User: A tyrosine on a helix of Sharpea flavodoxin marks the site for this nanobody.

The target sequence is MKSVIAYFSHRGYNCVDGKVKYLEKGNTEIVAHMIACVSHLPLFKIEPESNYPDNFYEYLNITQQELANKAYPQLKGYLHDHYDEIYLGFPNYWGTMPRAVFSFLKELDDNNVVIHPFITHDGGDYGSSLTDIKTLCPHATITEPLSLKCTHIKCQLSAIETWVKKGSHD

The starting nanobody is QVQLQESGGGLVQAGGSLRLSCAASGNVTSSTLFGWYRQAPGKEREFVAGIGRDDTEYADSVKGRFTISRDNAKNTVYLQMNSLKPEDTAVYYCAAYLFHSGGLYWGQGTQVTVSS

Predicted complex (target, then binder):
């Protein structure tokens, strides 16, 4: 079995409960590292090739335009091997996943792969992301997602551990 | 499921002032981010000002002249525009950003015209 934790997380200005703050590590990256601590799986960061602006309101506009235009931003890297199991992490952007995650999934070998989604959000849960993953990866098995509210990430280690152990038995 | 209605636009002489209002209804809270954008004829829509729970941001072209504020009890966002210039002439749009919880919502816009 070959497994990986693949995640998108924005380093820079982020929004949590209406407060705009600079984060050295985004909330999804923090969760990805917690999963890595429990599972001992390798991490793969989904990174767009282009730099986004530092101004948060410009970031909002650009990410929304990417969604509206159904963009597939070019990434700095992709997974080249087949994986049997992927823990796929992203924040809820505009009711779904960031467009960089769409680019990652478009190039993914989805044959005989199990995808364990984990979503960070501020009240939007996973939105339409599960449907979007299935559309991009019709041959993948998509398991019950872990949905984590951004205000409570660091106190969620027990829930993360339980979720990871449940997925490994299935 | 947010509705936004702008008001307060109109015709004003250069150097004058206007106050725009944006009444928000639906799924909004004190944590909802709002912004003002503008679009002049033949130009792309551009950012003017943004407001979060306890922060504000301004485009360089309006810093010191425009002030964004919010009244959470009324779910209303304001744009106080002072020292208006003819280049401020545009349709002004209110936006609500439910970035991690929903979508982007726009008002219908209000015309601001600054005459010399």
């Amino acid at each position: 079995m070959k497994s990986v934790i693949a995640y998108f997380s924005h380093r820079g200005y982020n929004c949590v409960d209406g407060k705009v703050k600079y984060l050295e590590k985004g909330n999804t990256e923090i969760v990805a590292h917690m999963i890595a601590c429990v599972s001992h799986l390798p991490l793969f960061k989904i990174e767009p090739e282009s730099n986004y602006p530092d101004n948060f309101y410009e970031y909002l506009n650009i990410t929304q335009q990417e969604l509206a235009n159904k963009a597939y931003p070019q990434l700095k890297g992709y997974l080249h091997d087949h994986y049997d199991e992927i823990y796929l992490g992203f924040p809820n952007y505009w009711g779904t996943m960031p467009r960089a995650v769409f680019s990652f999934l478009k190039e993914l070998d989805d044959n005989n792969v199990v995808i364990h989604p984990f979503i960070t959000h501020d009240g939007g849960d996973y939105g339409s992301s599960l449907t979007d993953i299935k559309t991009l990866c019709p041959h993948a098995t998509i398991t019950e997602p872990l949905s984590l509210k951004c205000t409570h990430i660091k106190c969620q280690l027990s829930a993360i551990e339980t979720w990871v152990k449940k997925g490994s038995h299935d | 499921q947010v509705q936004l209605q702008e008001s307060g636009g109109g015709l004003v002489q250069a150097g004058g002032s206007l106050r725009l209002s944006c009444a928000a209804s639906g799924n909004v809270t004190s944590s909802t981010l709002f912004g003002w954008y503008r679009q002049a004829p033949g130009k792309e829509r551009e950012f003017v000002a943004g407001i979060g729970r306890d922060d504000t941001e301004y485009a360089d072209s309006v810093k010191g002249r425009f002030t964004i504020s919010r009244d959470n009890a009324k779910n209303t966002v304001y744009l106080q525009m002072n020292s208006l210039k003819p280049e401020d002439t545009a349709v002004y749009y209110c936006a609500a950003y439910l970035f991690h919880s929903g979508g982007l919502y726009w008002g219908q816009g209000t015309q601001v015209t600054v005459s010399s």

How do they meet?

Reply: All structures and effects on binding here are inferred by computation, not measured. With each chain numbered sequentially, that tyrosine is target Y57, surrounded by binder F47, G52, D55, E57 and Y97. CDR1 and CDR2 reach the target loop around D17, while CDR3 lies against target W94 and D122.

User: What about L to M at position 33 and L to F at position 98 of the binder?

Reply: Predicted affinity is about unchanged, so the starting design remains the baseline, the best so far. In CDR1, methionine keeps leucine's packing against target C15, G18 and F56 and adds Y57. Either residue at CDR3 position 98 only grazes target W94.

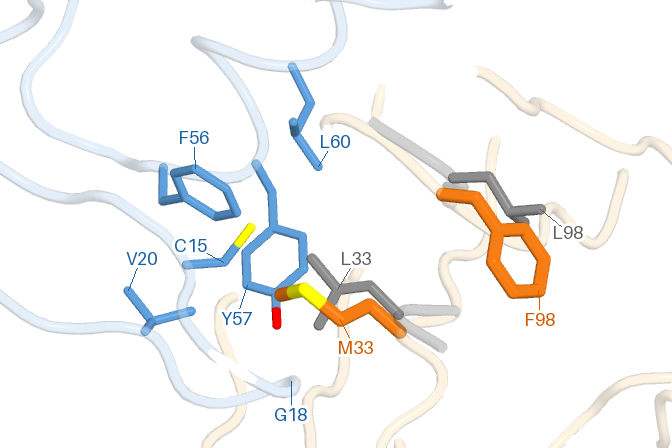
Mutations at binder positions 33 (L to M) and 98 (L to F) with target C15, F56 and Y57, showing old side chains in gray, new in orange and target residues in blue. In every panel, a dashed line is a polar contact in that particular model; the text goes by what most predictions agree on, which may be fewer bonds.

User: And F to V at position 34, H to P at 100 and S to G at 101?

Reply: This variant is expected to reduce affinity and is dropped. It has no reliable pose. Binder H100 made backbone hydrogen bonds with target D122 and G124, which proline, lacking an amide hydrogen, may disrupt.

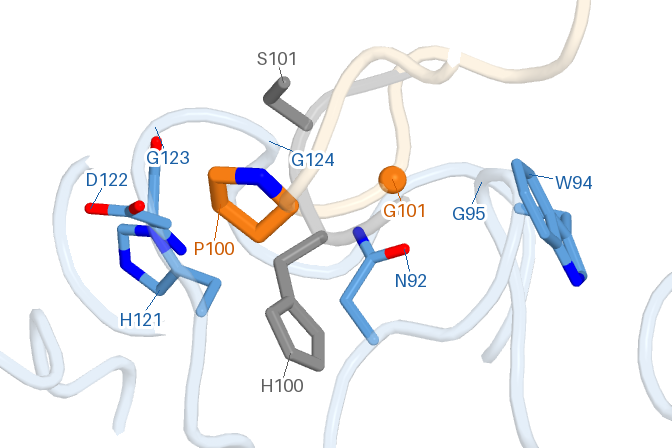
H to P at 100 and S to G at 101, overlaid on the earlier pose with target D122, G123 and G124.

User: F to I at position 34 with L to H at 104?

Reply: The baseline stays, as predicted stability hardly moves. In CDR3, histidine trades leucine's packing on target W94 for a hydrogen bond to Q64, perhaps an even exchange. Binder position 34 remains peripheral.

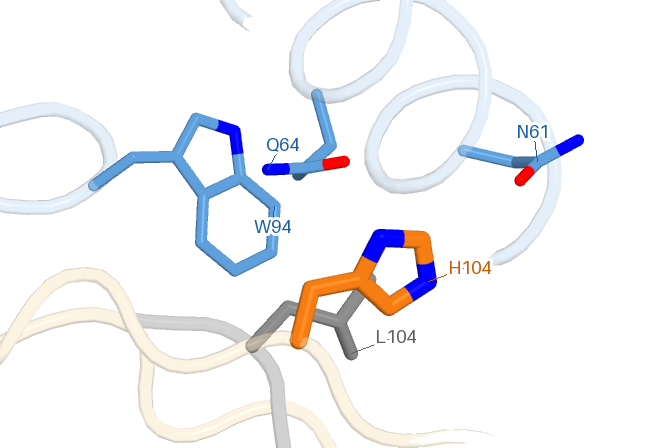
L to H at 104, with target Q64 and W94.

User: S to Y at position 31, L to Y at 98 and S to K at 101?

Reply: These mutations are predicted to destabilize the complex and are not kept. Binder Y31 rests on target G18 without serine's hydrogen bonds to D17, and binder K101 loses contact with target G123. The salt bridge from binder R53 to target D17 also goes, so several losses may add up.

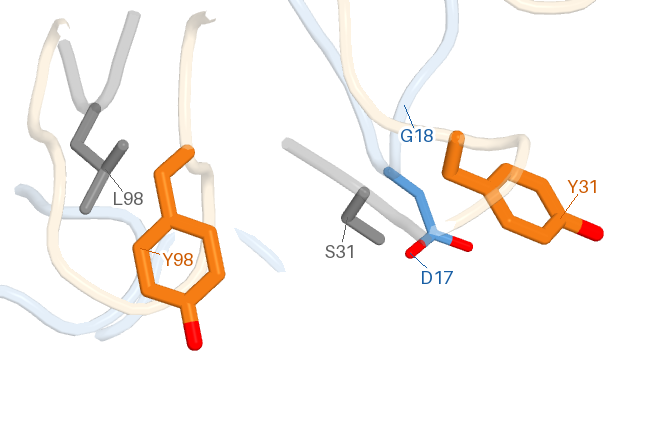
S to Y at 31 and L to Y at 98, with target D17 and G18.

User: I to L at position 51, F to Y at 99 and G to E at 103?

Reply: Affinity is expected to stay similar, so the baseline holds. Binder residue 99 leaves the aromatic patch of target F56, Y93 and W94 for C15, V16, D17 and D122, hydrogen bonding to the D17 backbone. The new contacts may simply offset the old.

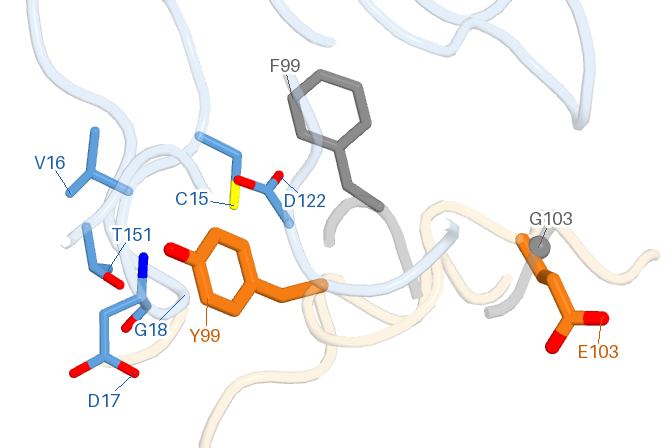
F to Y at 99 and G to E at 103, with the old binder overlaid on the new pose beside target D17 and D122.

User: G to S at position 50 and G to N at 52?

Reply: A large reduction in affinity is expected, and the variant, which cannot be placed confidently, is discarded. Both CDR2 glycines lie by target Y57, with binder G52 hydrogen bonding to it through the backbone. Side chains here may crowd the ring.

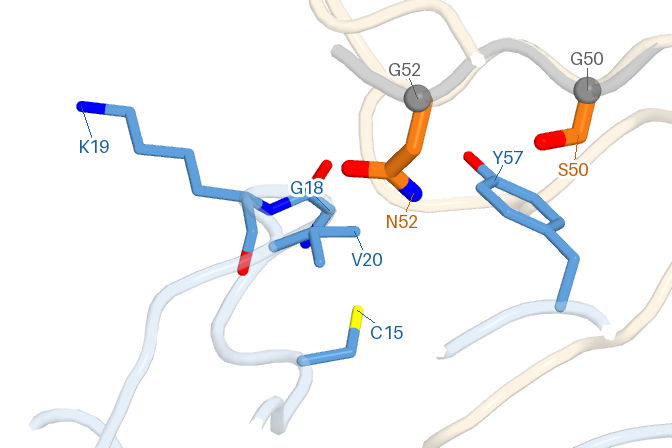
G to S at 50 and G to N at 52, overlaid on the earlier pose with target V20 and Y57.

User: L to D at position 33, F to W at 34 and G to R at 52?

Reply: Together they are predicted to destabilize the complex greatly, so the baseline stands. The pose is uncertain, but aspartate would put charge where leucine packed against target C15 and F56, and arginine would add bulk beside target Y57.

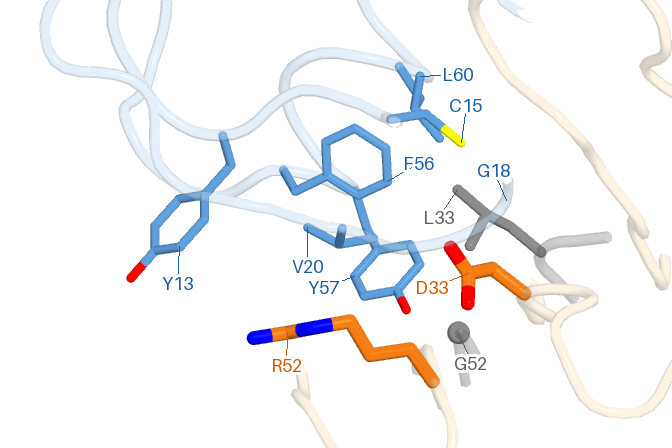
L to D at 33 and G to R at 52, with target C15, F56 and Y57.

User: D to Y at positions 54 and 55, plus S to F at 101?

Reply: This set is expected to reduce affinity sharply and is left behind. Binder D54 lay against target K19, and binder D55 hydrogen bonded to target Y57. Large rings may not fit there, though no dependable pose shows this.

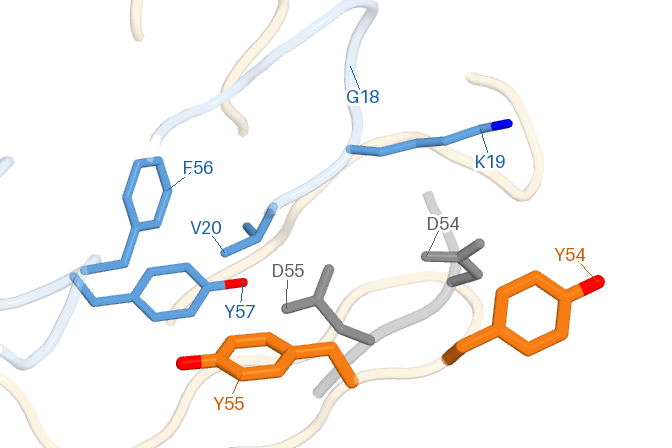
D to Y at 54 and 55, with target K19, V20 and Y57.

User: S to W at position 31 and R to E at 53?

Reply: Strong destabilization is predicted, and neither is kept. Both original residues engaged target D17, by hydrogen bonds and a salt bridge respectively. The new contacts are unresolved, but glutamate could repel that aspartate and tryptophan could crowd its loop.

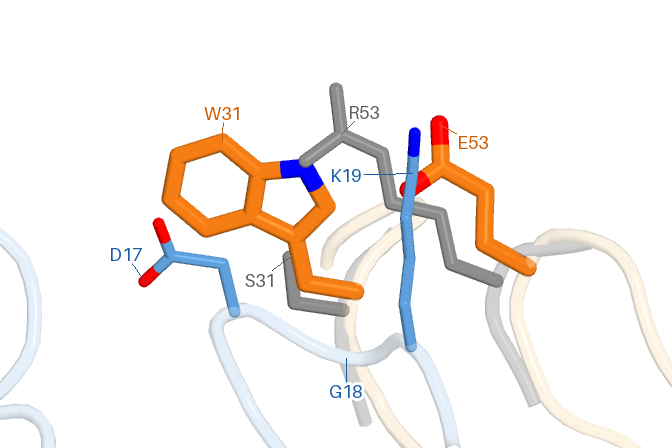
S to W at 31 and R to E at 53, with target D17, G18 and K19.

User: R to T at position 53, D to S at 55 and G to R at 102?

Reply: This variant is expected to enhance affinity and becomes the baseline. Binder T53 gives up the salt bridge to target D17 but removes a positive charge near K19. Binder S55 loses its hydrogen bond to target Y57, and binder R102 loses glycine's backbone bond to target G95. The pose shifts, bringing binder L33 and framework Y37 against target Y57, which may outweigh those losses.

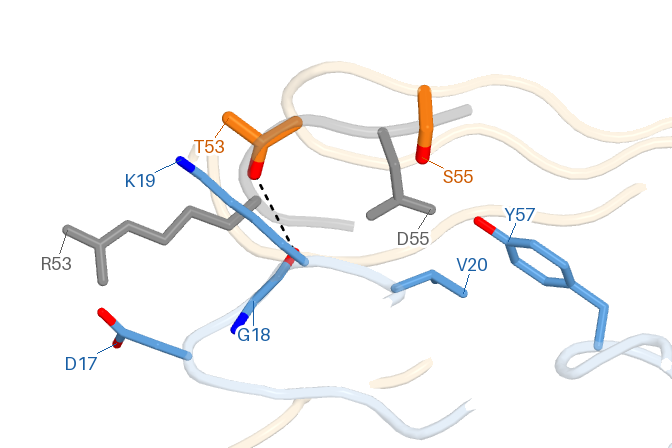
R to T at 53 and D to S at 55, with target D17, K19 and Y57.

User: From there, L to D at position 33, Y to N at 97 and R to F at 102?

Reply: The complex is predicted to be heavily destabilized, so these are dropped. Binder L33 and Y97 covered hydrophobic surface including target F56, L60 and W94. Small polar replacements probably suit it poorly, although their placement is unknown.

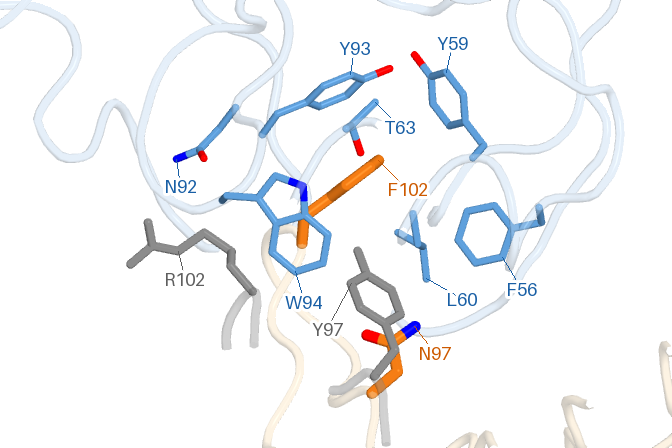
Y to N at 97 and R to F at 102, with target F56, L60 and W94.

User: G to D at position 50 and R to H at 102?

Reply: Expected affinity falls steeply, leaving the baseline in place. No trustworthy pose emerges. Binder R102 only brushed target N92 and W94, so a carboxylate beside target Y57 is the likelier cause.

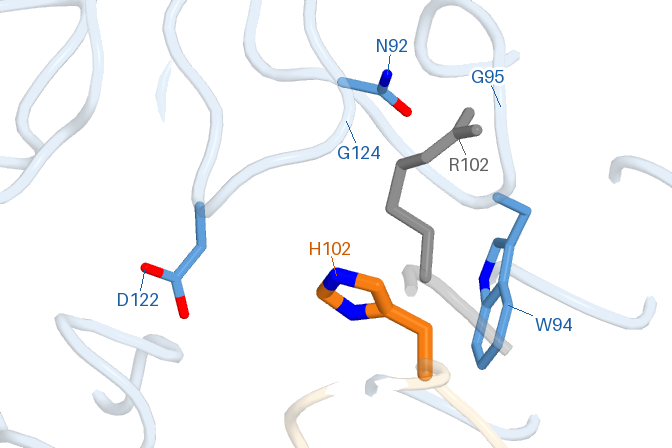
R to H at 102, with target N92 and W94.

User: What if G to D at position 50 comes with H to R at 100?

Reply: That pair is also predicted to destabilize the complex severely and is set aside without a clear pose. Binder H100 only skims target D122 and G123 in this baseline, so suspicion again falls on position 50, without isolating it.

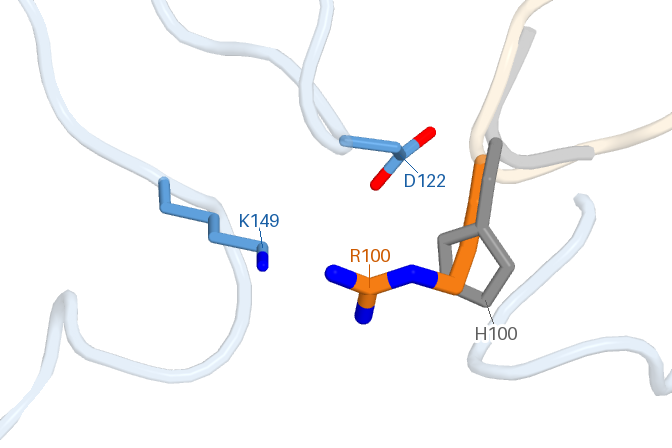
H to R at 100, overlaid on the earlier pose with target D122 and K149.

User: G to L at position 50, Y to L at 97 and F to N at 99?

Reply: These are expected to reduce affinity greatly and are not adopted. The geometry is uncertain, but they add bulk near target Y57 and remove two CDR3 rings, one against target L60 and W94, the other against V16 and D122. Any of these could contribute.

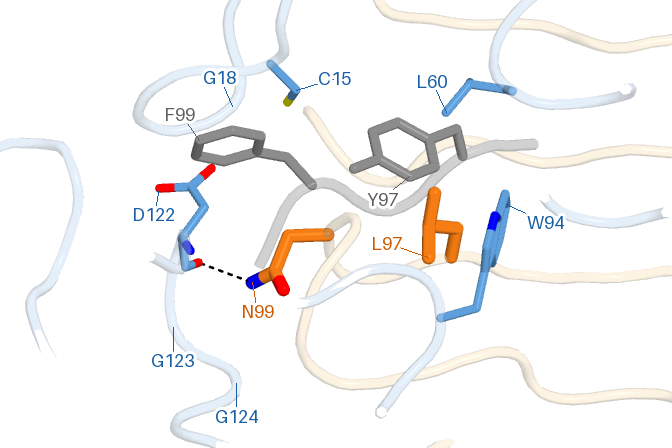
Y to L at 97 and F to N at 99, with target C15, L60, W94 and D122.

User: S to D at position 55 and F to Y at 99?

Reply: The pair is predicted to stabilize the complex and forms the new baseline. Restored binder D55 packs against target V20 and hydrogen bonds to Y57 again. Binder Y99 keeps much of phenylalanine's packing and adds hydrogen bonds to target D122 and the D17 backbone, suggesting that a hydroxyl suits this polar rim. Either mutation may supply the gain.

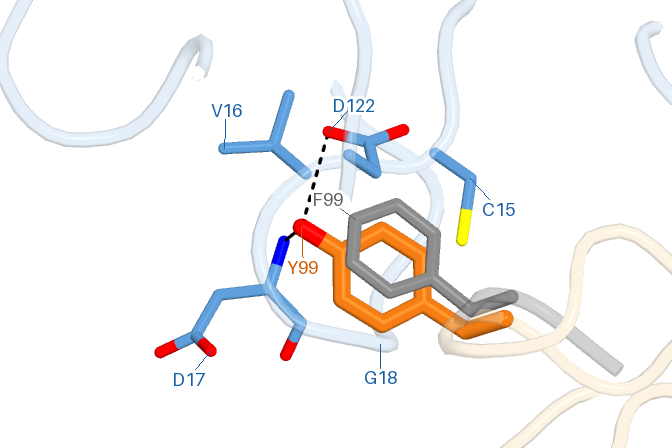
F to Y at 99, with target C15, D17 and D122.

User: R to G at position 102 and G to R at 103?

Reply: Moving the arginine along CDR3 is expected to enhance affinity, and both mutations are carried forward. Binder R102 had by now formed a salt bridge with target D122, whereas the new residues merely graze target W94. The contacts do not explain the gain.

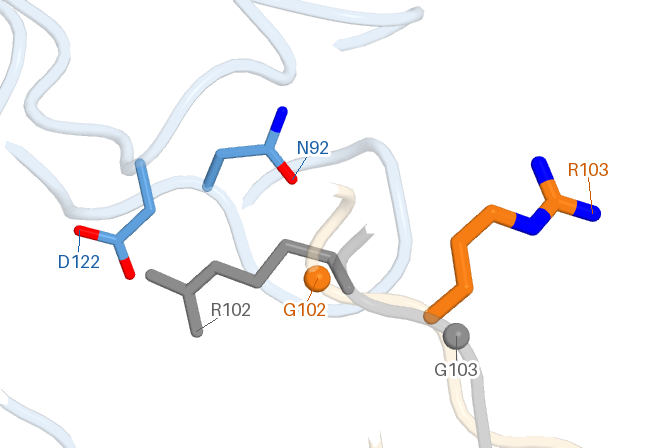
R to G at 102 and G to R at 103, with target N92 and D122.

User: S to K at position 31 and E to D at 57?

Reply: Predicted stability is essentially level, so the baseline is retained. Binder K31 gains a salt bridge to target D17, and binder D57 a hydrogen bond to target N55. Binder Y37 stops packing against target Y57, possibly cancelling the benefit.

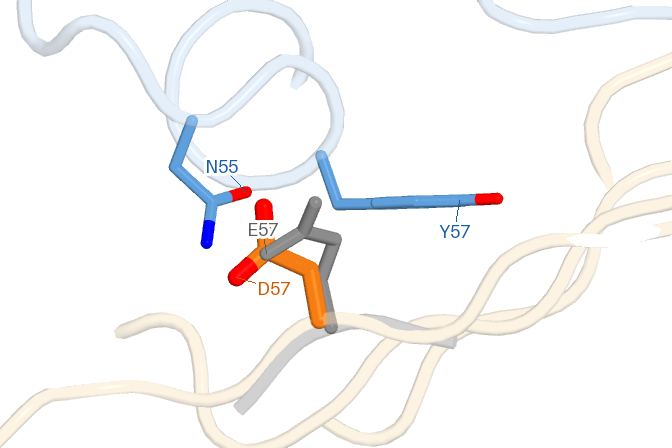
E to D at binder position 57, with target N55 and Y57.

User: Y to F at position 99 and L to K at 104?

Reply: This variant is expected to reduce affinity drastically and is rejected, with no reliable pose. Phenylalanine lacks the hydroxyl for bonding to target D17 and D122, while lysine brings charge where leucine packed against target Q64 and W94. Earlier baselines accommodated F99, so lysine or the combination may matter more.

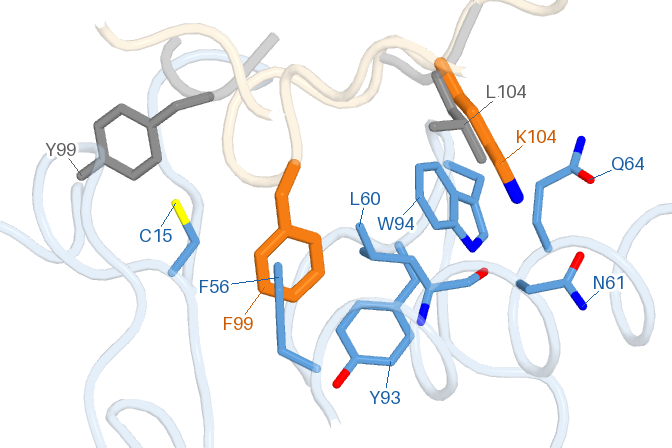
Y to F at 99 and L to K at 104, overlaid on the earlier pose with target F56, Q64 and W94.

User: Which design comes out best overall?

Reply: It is the current baseline: QVQLQESGGGLVQAGGSLRLSCAASGNVTSSTLFGWYRQAPGKEREFVAGIGTDDTEYADSVKGRFTISRDNAKNTVYLQMNSLKPEDTAVYYCAAYLYHSGRLYWGQGTQVTVSS

It differs from the start by R to T at position 53, F to Y at 99 and G to R at 103. Together these are expected to enhance affinity greatly, and the interface is modelled with confidence.

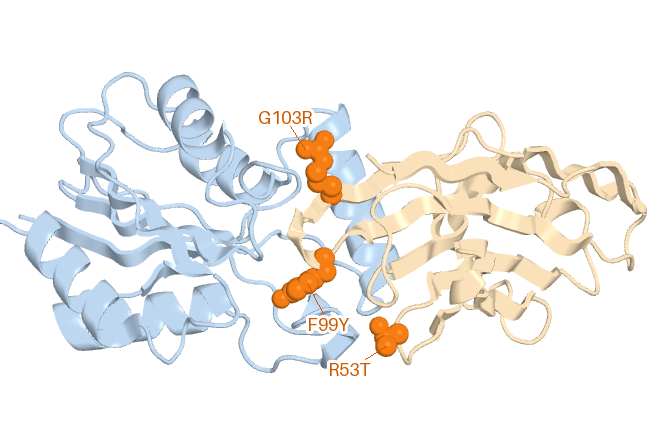
The whole final complex, with the target pale blue, the binder pale orange and side chains that differ from the start as orange spheres.

User: What does this target want from a binder?

Reply: The predictions favor enclosing target Y57 with the binder's framework aromatics Y37 and F47, a hydrogen-bonding aspartate at 55 and glycines at 50 and 52. They favor hydrophobic binder side chains at 33 and 97 against target C15, F56, L60 and W94, with leucine at 104, where histidine is also tolerated. In the final pose, binder Y99 links target D17 and D122, binder D54 pairs with target K19, and binder R45 hydrogen bonds along the target helix at N61, Q64 and Q65.

They disfavor side chains at binder positions 50 and 52, aspartate at 33, lysine at 104, large rings at 31, 54 and 55, and loss of the rings at 97 and 99. These mutations all come in combinations, so each individual preference remains an inference.